Fitting an antibody Fv to a phage tail assembly protein

The surface this antibody covers is a patchwork of helix, loop and strand on a phage tail assembly protein from Gammaproteobacteria. A helical stretch bearing lysine and arginine runs into a loop of mostly small, uncharged residues, with strands and further loops alongside.

The target sequence is: MSKENVVTLEKPIKRGEQEITEVTLIKPTAGTLRGVGLAAVASSEVDALIKVLPRMTAPNLTEQEIATLELPDFVALAGKVVGFLSPSSVQ

The starting Fv is: VH: QVQLQQWGAGLLKPSETLSLTCAVYGGSLSGYYWSWIRQPPGKGLEWIGEIDKDGFRFYNPSLKSRVTMSVDTSKNQFSLKVSSVTAADTAVYFCARALSFGPSIDVWGKGTTVTVSS VL: QSVLTQPPSASGTPGQRVSISCSGSSSNIGHYYVWWYQQLPGTAPKLLIFDNDQRPSGVPDRFSGSKSGTSASLAISGLRSEDEADYYCAARDYSLDSGVFGTGTKVTVL

Backbone model:
Amino acid sequence: MSKENVVTLEKPIKRGEQEITEVTLIKPTAGTLRGVGLAAVASSEVDALIKVLPRMTAPNLTEQEIATLELPDFVALAGKVVGFLSPSSVQ
Amino acid sequence: QVQLQQWGAGLLKPSETLSLTCAVYGGSLSGYYWSWIRQPPGKGLEWIGEIDKDGFRFYNPSLKSRVTMSVDTSKNQFSLKVSSVTAADTAVYFCARALSFGPSIDVWGKGTTVTVSS
Amino acid sequence: QSVLTQPPSASGTPGQRVSISCSGSSSNIGHYYVWWYQQLPGTAPKLLIFDNDQRPSGVPDRFSGSKSGTSASLAISGLRSEDEADYYCAARDYSLDSGVFGTGTKVTVL
Repeated sequence: MSKENVVTLEKPIKRGEQEITEVTLIKPTAGTLRGVGLAAVASSEVDALIKVLPRMTAPNLTEQEIATLELPDFVALAGKVVGFLSPSSVQ
Repeated sequence: QVQLQQWGAGLLKPSETLSLTCAVYGGSLSGYYWSWIRQPPGKGLEWIGEIDKDGFRFYNPSLKSRVTMSVDTSKNQFSLKVSSVTAADTAVYFCARALSFGPSIDVWGKGTTVTVSS
Repeated sequence: QSVLTQPPSASGTPGQRVSISCSGSSSNIGHYYVWWYQQLPGTAPKLLIFDNDQRPSGVPDRFSGSKSGTSASLAISGLRSEDEADYYCAARDYSLDSGVFGTGTKVTVL
């Protein structure tokens, strides 16, 4: 996996006896954003990101897990999402 | 504890529309994905599709032209329609809760047998 | 074509260890956690293993899962007659933007 699309969580997510310490962002398509406004994602609206991140994270994070992230971790994931919307795909 | 109760017509004629509904008890539609899976007699599991309450919808590519899923948030229910059925659509249909997109299913419905007459 | 391939059957005598493979690709098992489901005859599937190797409450520790590269494995140690069932692996596939189930393995206790 590419390190540039990996976020190391400052506070790991607990799942049973395991912890998720790293999350990989999978490049989205337009279908990934279905039901969520493109402008809302581009503007880093929290509700939009909570809906989109489960669709494009590996391992699959739940909306509950994303909604309860500490802000530094949430912002790190949000930055990756917004990064996919910019220079290589913007005309 | 979340429980799923499903219902719908079990006997159809060819060309009719299959329609199934699943009610969610003991939990919310929010924060989860809601799946339909089918199993033809004597065969394996086939993922039909998945929906969330906010409009995210993805369907199995082989079925997508005939499949529609919907959510009724006021009733805490979600539904499946499969148009233009044939004998090949005969199966047990399961509704399910998924924790994230994909087959991360932690709660299964008991299944509804659907038979398409010949 | 099946995306996740499992052997159609596996068998053992009581007390033996049985392993079930699940062969996938980089777009599914290579990037996502693997889930396993047990389906007893005449019943709905139930969750057996989540996140590659985790057991939900109520699943005996003789069930174990593992993942390596693009393949996963379910092992049943101390095989018992009640383990006779169909077993399915499952994962997300980002190329299809969908969930996929394995082809299924019937475990028979001899």

Antibody residues are marked HC for the heavy chain or LC for the light chain, and unmarked residues belong to the target. Numbering runs sequentially along each chain. Each mutant is built on, and compared with, the best design so far, called the parent sequence. All structures and outcomes here are computational predictions, untested by experiment.

The first mutant combines HC Gly31→Ser with LC Asp97→Arg, and it ranks worse. HC Gly31 only grazes Glu63 and LC Asp97 has no steady partner, so the old contacts do not explain the drop. The mutant itself cannot be placed reliably on the target.

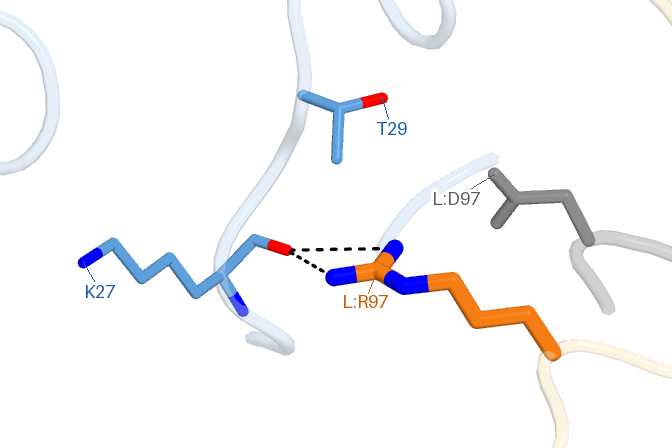
LC Asp97→Arg near target Lys27 and Thr29, with the old side chain in gray, the new one in orange and target residues in blue. Throughout, dashed lines are the polar contacts of just the one model drawn; the text counts only contacts that most of the models share.

LC His31→Ile together with LC Asp53→Asn outperforms the starting design in silico. The isoleucine rests against Met1 as the histidine did, while the asparagine trades a hydrogen bond to Gln18 for a glancing touch. A greasier contact or the loss of a charge may help, but neither replacement is tested alone. Both enter the parent sequence.

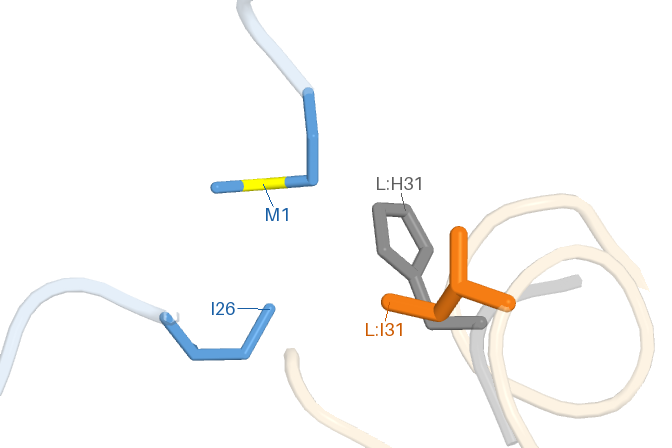
LC His31→Ile beside target Met1 and Ile26.

LC Tyr94→Ala ranks about the same. The tyrosine lies against Met1 and Ile26, whereas alanine makes no lasting contact, so the ring seems dispensable in this parent sequence. With no gain, tyrosine stays.

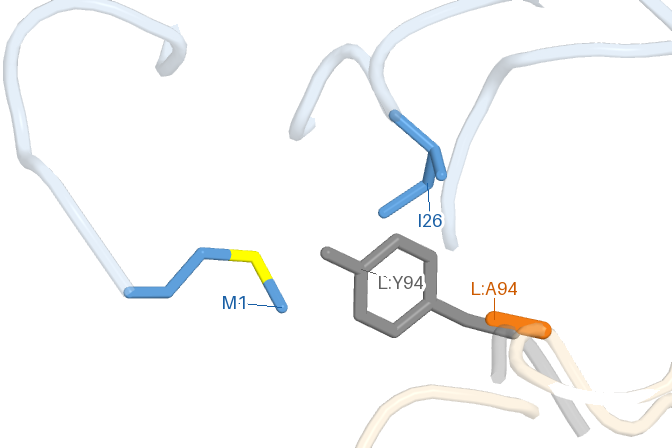
LC Tyr94→Ala with target Met1 and Ile26.

HC Leu99→Ile leaves the ranking essentially unchanged. Both isomers just brush Thr62, so moving the branch point probably matters little. Leucine is retained.

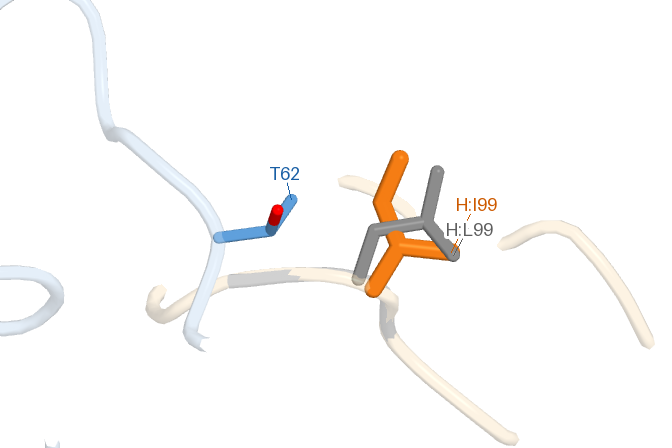
HC Leu99→Ile next to target Thr62.

LC Ile31→Phe is predicted to weaken binding sharply. Isoleucine sits against Met1, and with phenylalanine no dependable complex emerges. Both are hydrophobic, which suggests that the larger, rigid ring is a poor fit.

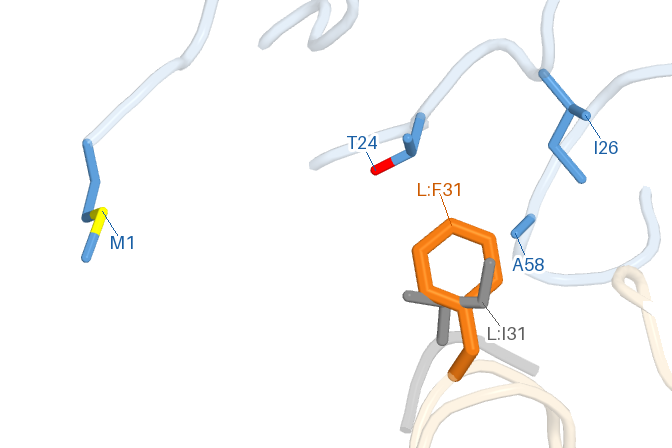
LC Ile31→Phe among target Met1, Thr24, Ile26 and Ala58.

Pairing HC Phe101→Tyr with LC Asp51→Asn gives a mutant that ranks far worse. HC Phe101 leans on Arg55 and hydrogen bonds to Asn60 through its backbone, while LC Asp51 forms a salt bridge with Arg15. The mutant's placement is uncertain, and either the added hydroxyl or the missing charge could be responsible.

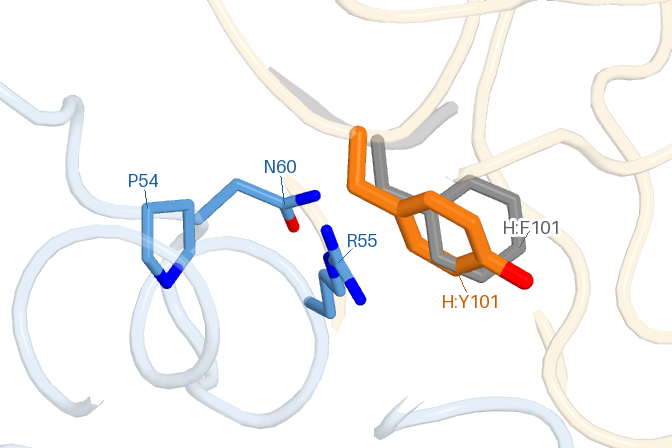
HC Phe101→Tyr with target Pro54, Arg55 and Asn60.

HC Ser100→Ile underperforms badly in silico. This serine in the third HC binding loop nestles against Asn60 and hydrogen bonds to it. Isoleucine removes the hydroxyl and adds branched bulk, which may be why no convincing binding mode is found.

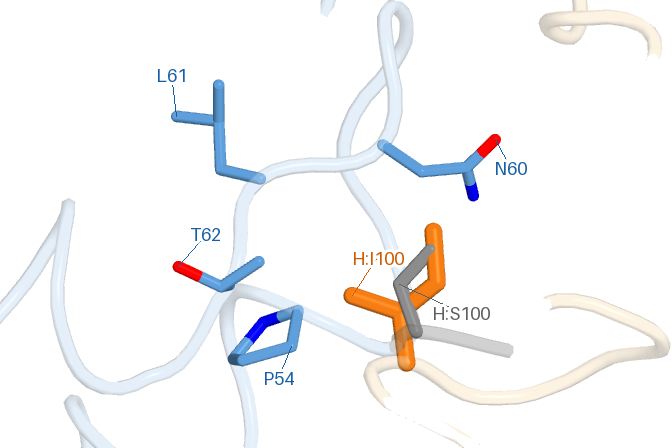
HC Ser100→Ile amid target Pro54, Asn60, Leu61 and Thr62.

With HC Phe56→Glu and LC Tyr33→Lys, the design ranks far worse. Two aromatic contacts are removed at once, HC Phe56 on Arg55 and LC Tyr33 on Pro59. The resulting complex is too uncertain to interpret, and the cost cannot be assigned to either replacement.

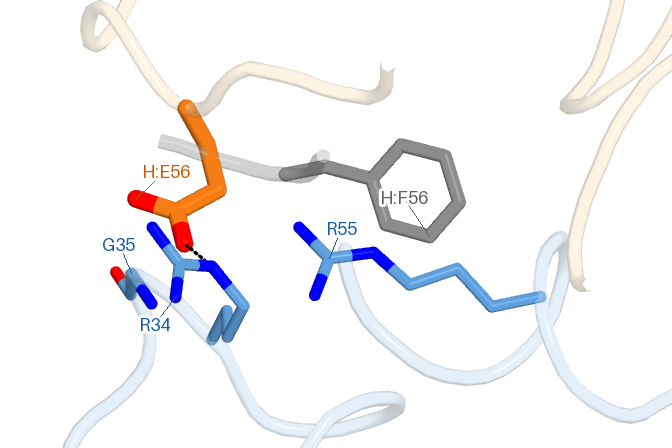
HC Phe56→Glu near target Arg34, Gly35 and Arg55.

HC Tyr33→His is predicted to weaken binding greatly. The tyrosine only skims Lys51, Pro54, Arg55 and Glu63, yet the histidine mutant has no well-defined position on the target. Such light contacts do not account for so large an effect.

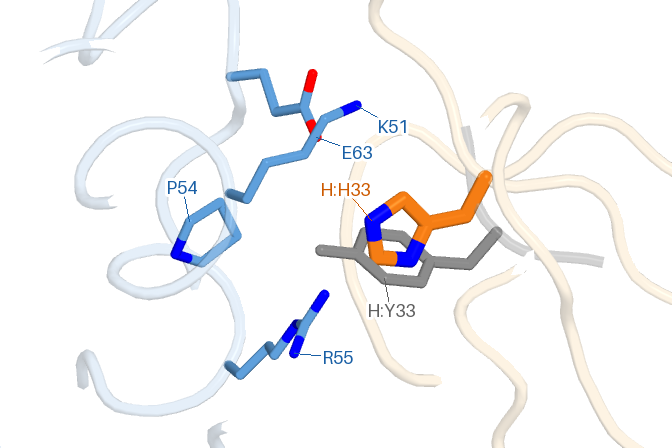
HC Tyr33→His with target Lys51, Pro54, Arg55 and Glu63.

HC Phe58→Arg underperforms the parent sequence in silico. The ring lies against target Gly31, while arginine gives up that contact and only grazes Arg55. Lost packing and the meeting of two positive charges are both plausible costs.

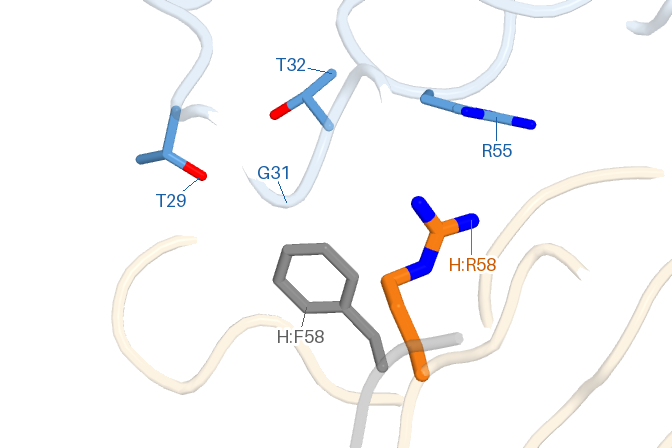
HC Phe58→Arg near target Thr29, Gly31, Thr32 and Arg55.

The mutant carrying LC Asp51→Trp and LC Asp97→Asn ranks far worse. LC Asp51 pairs with Arg15, while LC Asp97 scarcely reaches Thr29. Exchanging a salt bridge for a bulky neutral ring is the likelier problem, but the replacements come together and yield no trustworthy structure.

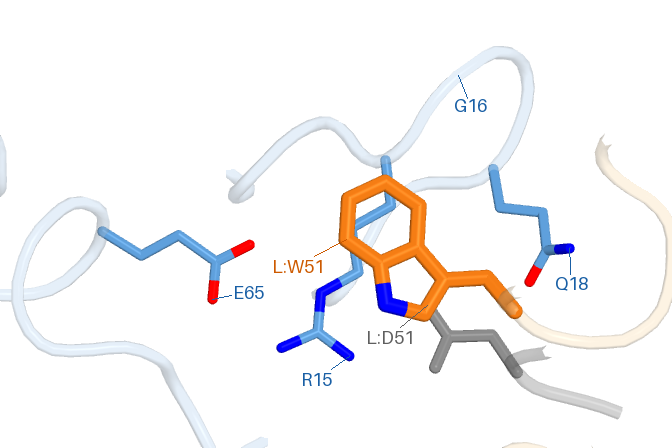
LC Asp51→Trp among target Arg15, Gly16, Gln18 and Glu65.

HC Phe56→Asp plus HC Ser100→Asp is predicted to weaken binding severely. The pair removes the ring that rests on Arg55 and the hydroxyl that bonds to Asn60. Where the two carboxylates would sit is unresolved.

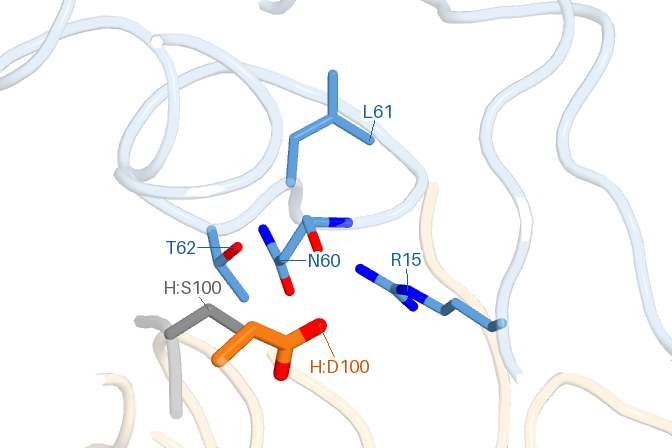
HC Ser100→Asp with target Arg15, Asn60, Leu61 and Thr62.

HC Phe56→Asp on its own ranks far better and joins the parent sequence. Where phenylalanine simply lay against Arg55, aspartate forms salt bridges with both Lys51 and Arg55, a natural match for this basic helix. The neighbors adjust too. HC Phe58 moves from target Gly31 onto Arg34 and Arg55, and HC Ser100 gains a hydrogen bond to the Pro54 backbone, although HC Asp54 loses its packing against Lys51.

This points to HC Ser100→Asp as the liability in the previous mutant. The earlier HC Phe56→Glu mutant remains ambiguous, since it may suffer from glutamate's extra length or from the accompanying LC Tyr33→Lys.

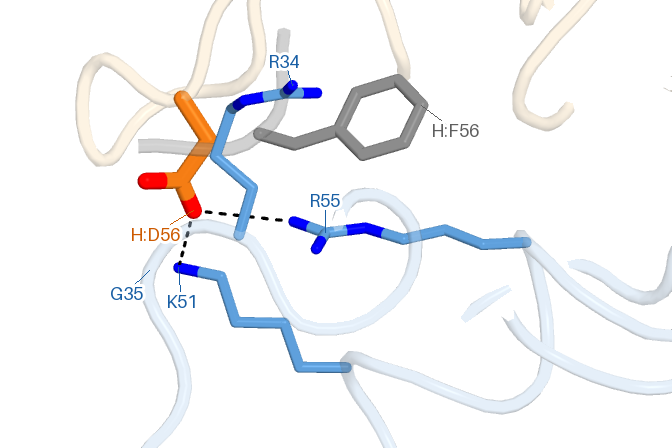
HC Phe56→Asp with target Arg34, Gly35, Lys51 and Arg55.

Combining HC Pro103→Ile with LC Ile31→Asn underperforms by a wide margin in silico. LC Ile31 now rests on Ile26, whereas asparagine only brushes Ile26 and Ala58, and LC Tyr94 loses a hydrogen bond to the Lys27 backbone. Neither residue at HC position 103 holds a steady contact, but removing proline could reshape the loop, so either replacement may contribute.

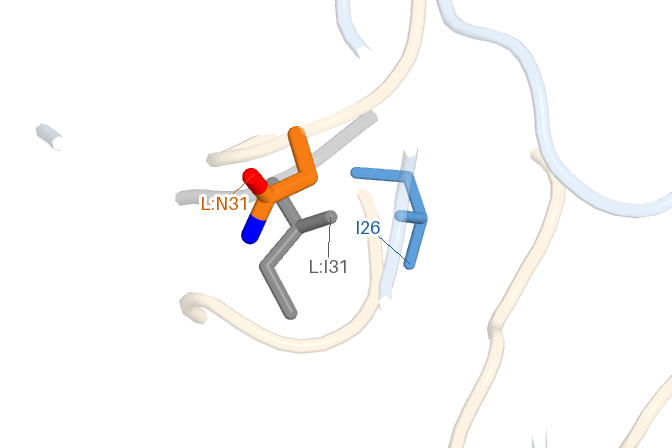
LC Ile31→Asn beside target Ile26.

LC Tyr94→Asp ranks far worse. In this parent sequence the tyrosine touches Ile26 and Thr29 and bonds to the Lys27 backbone. Aspartate keeps none of this, and the hydrogen bonds from HC Ser100 to Leu61 and HC Phe101 to Asn60 also disappear. Since alanine was tolerated earlier, either the ring now matters more or a negative charge is particularly unwelcome here.

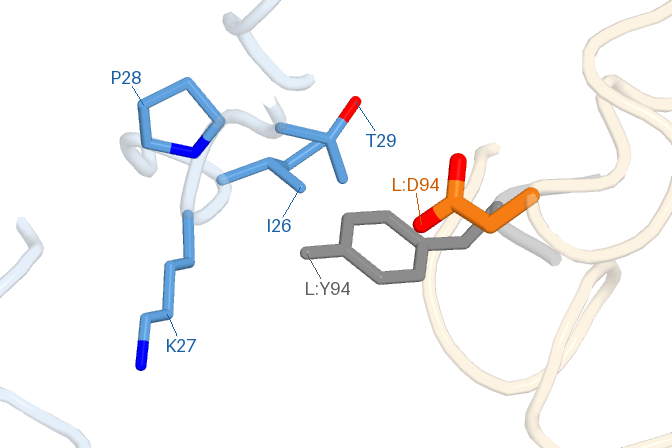
LC Tyr94→Asp along target Ile26, Lys27, Pro28 and Thr29.

HC Ser100→Lys is predicted to weaken binding markedly. The serine hydrogen bonds to Asn60 and the backbones of Pro54 and Leu61, while the lysine mutant finds no reliable fit. Hydrophobic, acidic and basic side chains have now all fared poorly here, suggesting a tight space suited to a small polar residue.

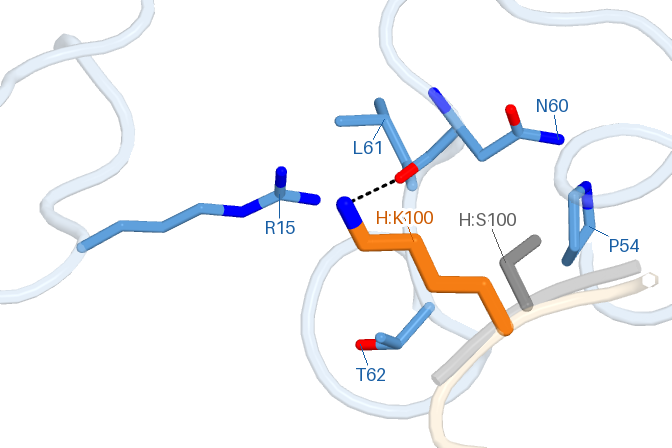
HC Ser100→Lys amid target Arg15, Pro54, Asn60, Leu61 and Thr62.

HC Asp52→Tyr strongly underperforms in silico. The aspartate bridges to Lys51 and Arg55, despite sitting near the like-charged Glu63. Tyrosine lies against Lys51 and hydrogen bonds to Glu63, which apparently cannot make up for the salt bridges. HC Phe101 also loses its backbone bond to Asn60, and LC Arg92 its packing against Arg55.

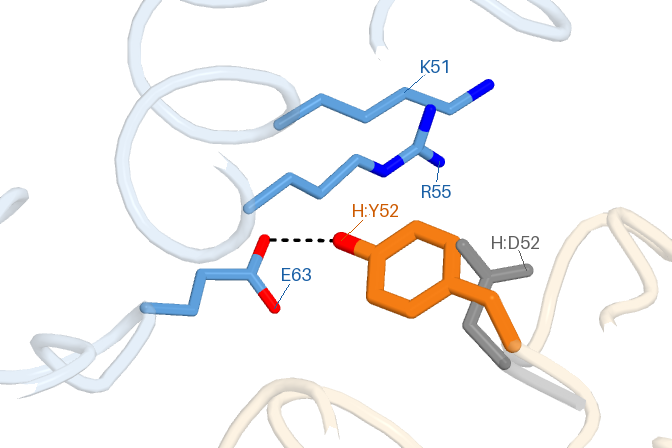
HC Asp52→Tyr with target Lys51, Arg55 and Glu63.

LC Arg92→Thr is predicted to strengthen binding and is carried forward. Arginine lies against Arg55 and bonds to its backbone, whereas threonine hydrogen bonds to Asn60. New packing appears between HC Asp56 and Arg34, HC Ser100 and Thr62, and LC Tyr32 and Ala58. In exchange, HC Ser100 loses its bond to Pro54, HC Phe101 its bond to Asn60, and LC Tyr32 its contact with Ile26. Taking a positive charge away from Arg55 may tip the balance.

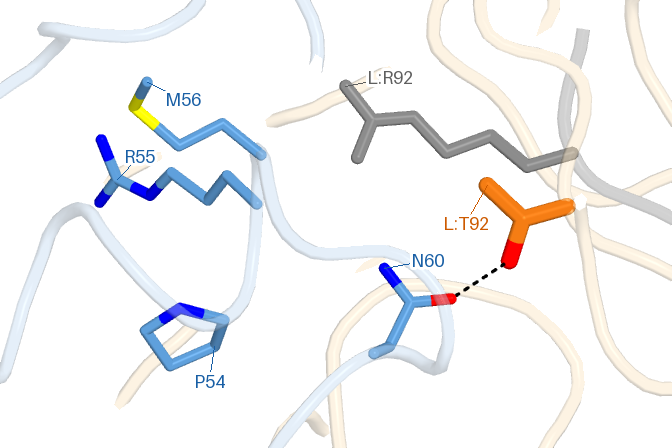
LC Arg92→Thr near target Pro54, Arg55, Met56 and Asn60.

The best design of the series therefore carries HC Phe56→Asp, LC His31→Ile, LC Asp53→Asn and LC Arg92→Thr. It ranks far better than the starting Fv, and its interface is predicted with confidence.

Its sequence is: VH: QVQLQQWGAGLLKPSETLSLTCAVYGGSLSGYYWSWIRQPPGKGLEWIGEIDKDGDRFYNPSLKSRVTMSVDTSKNQFSLKVSSVTAADTAVYFCARALSFGPSIDVWGKGTTVTVSS VL: QSVLTQPPSASGTPGQRVSISCSGSSSNIGIYYVWWYQQLPGTAPKLLIFDNNQRPSGVPDRFSGSKSGTSASLAISGLRSEDEADYYCAATDYSLDSGVFGTGTKVTVL

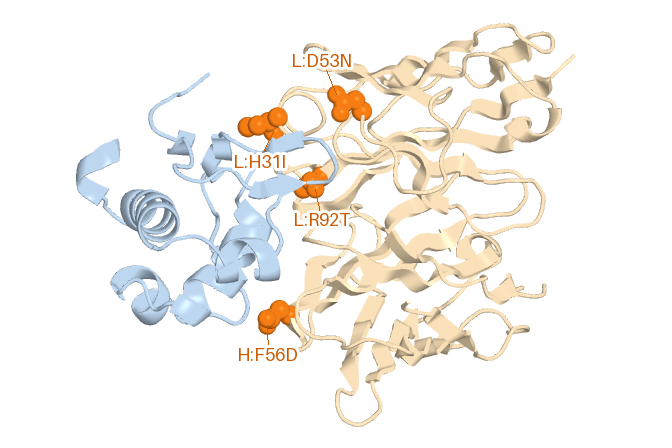
The whole final complex, with the target in pale blue, the antibody in pale orange and side chains that differ from the start as orange spheres.

Above all, the predictions favor short acidic side chains facing this target's basic residues. HC Asp52, HC Asp54 and HC Asp56 gather around Lys51 and Arg55, while LC Asp51 pairs with Arg15 and LC Asp97 with Arg34. At the loop around Asn60, they favor small hydroxyl-bearing residues, namely HC Ser100 and LC Thr92.

Around these, the preferred design keeps aromatic rings, with HC Tyr33, HC Phe58 and HC Phe101 at Arg55, LC Tyr32 and LC Tyr33 along Ala58 to Asn60, and LC Tyr94 on Ile26. A medium-sized aliphatic residue suits LC position 31, and the amides of LC Asn53 and LC Gln54 meet the stretch from Arg15 to Gln18. The predictions argue against enlarging HC Ser100, putting phenylalanine at LC position 31 or aspartate at LC position 94, trading salt-bridging aspartates for bulky rings, and placing positive charge beside Arg55.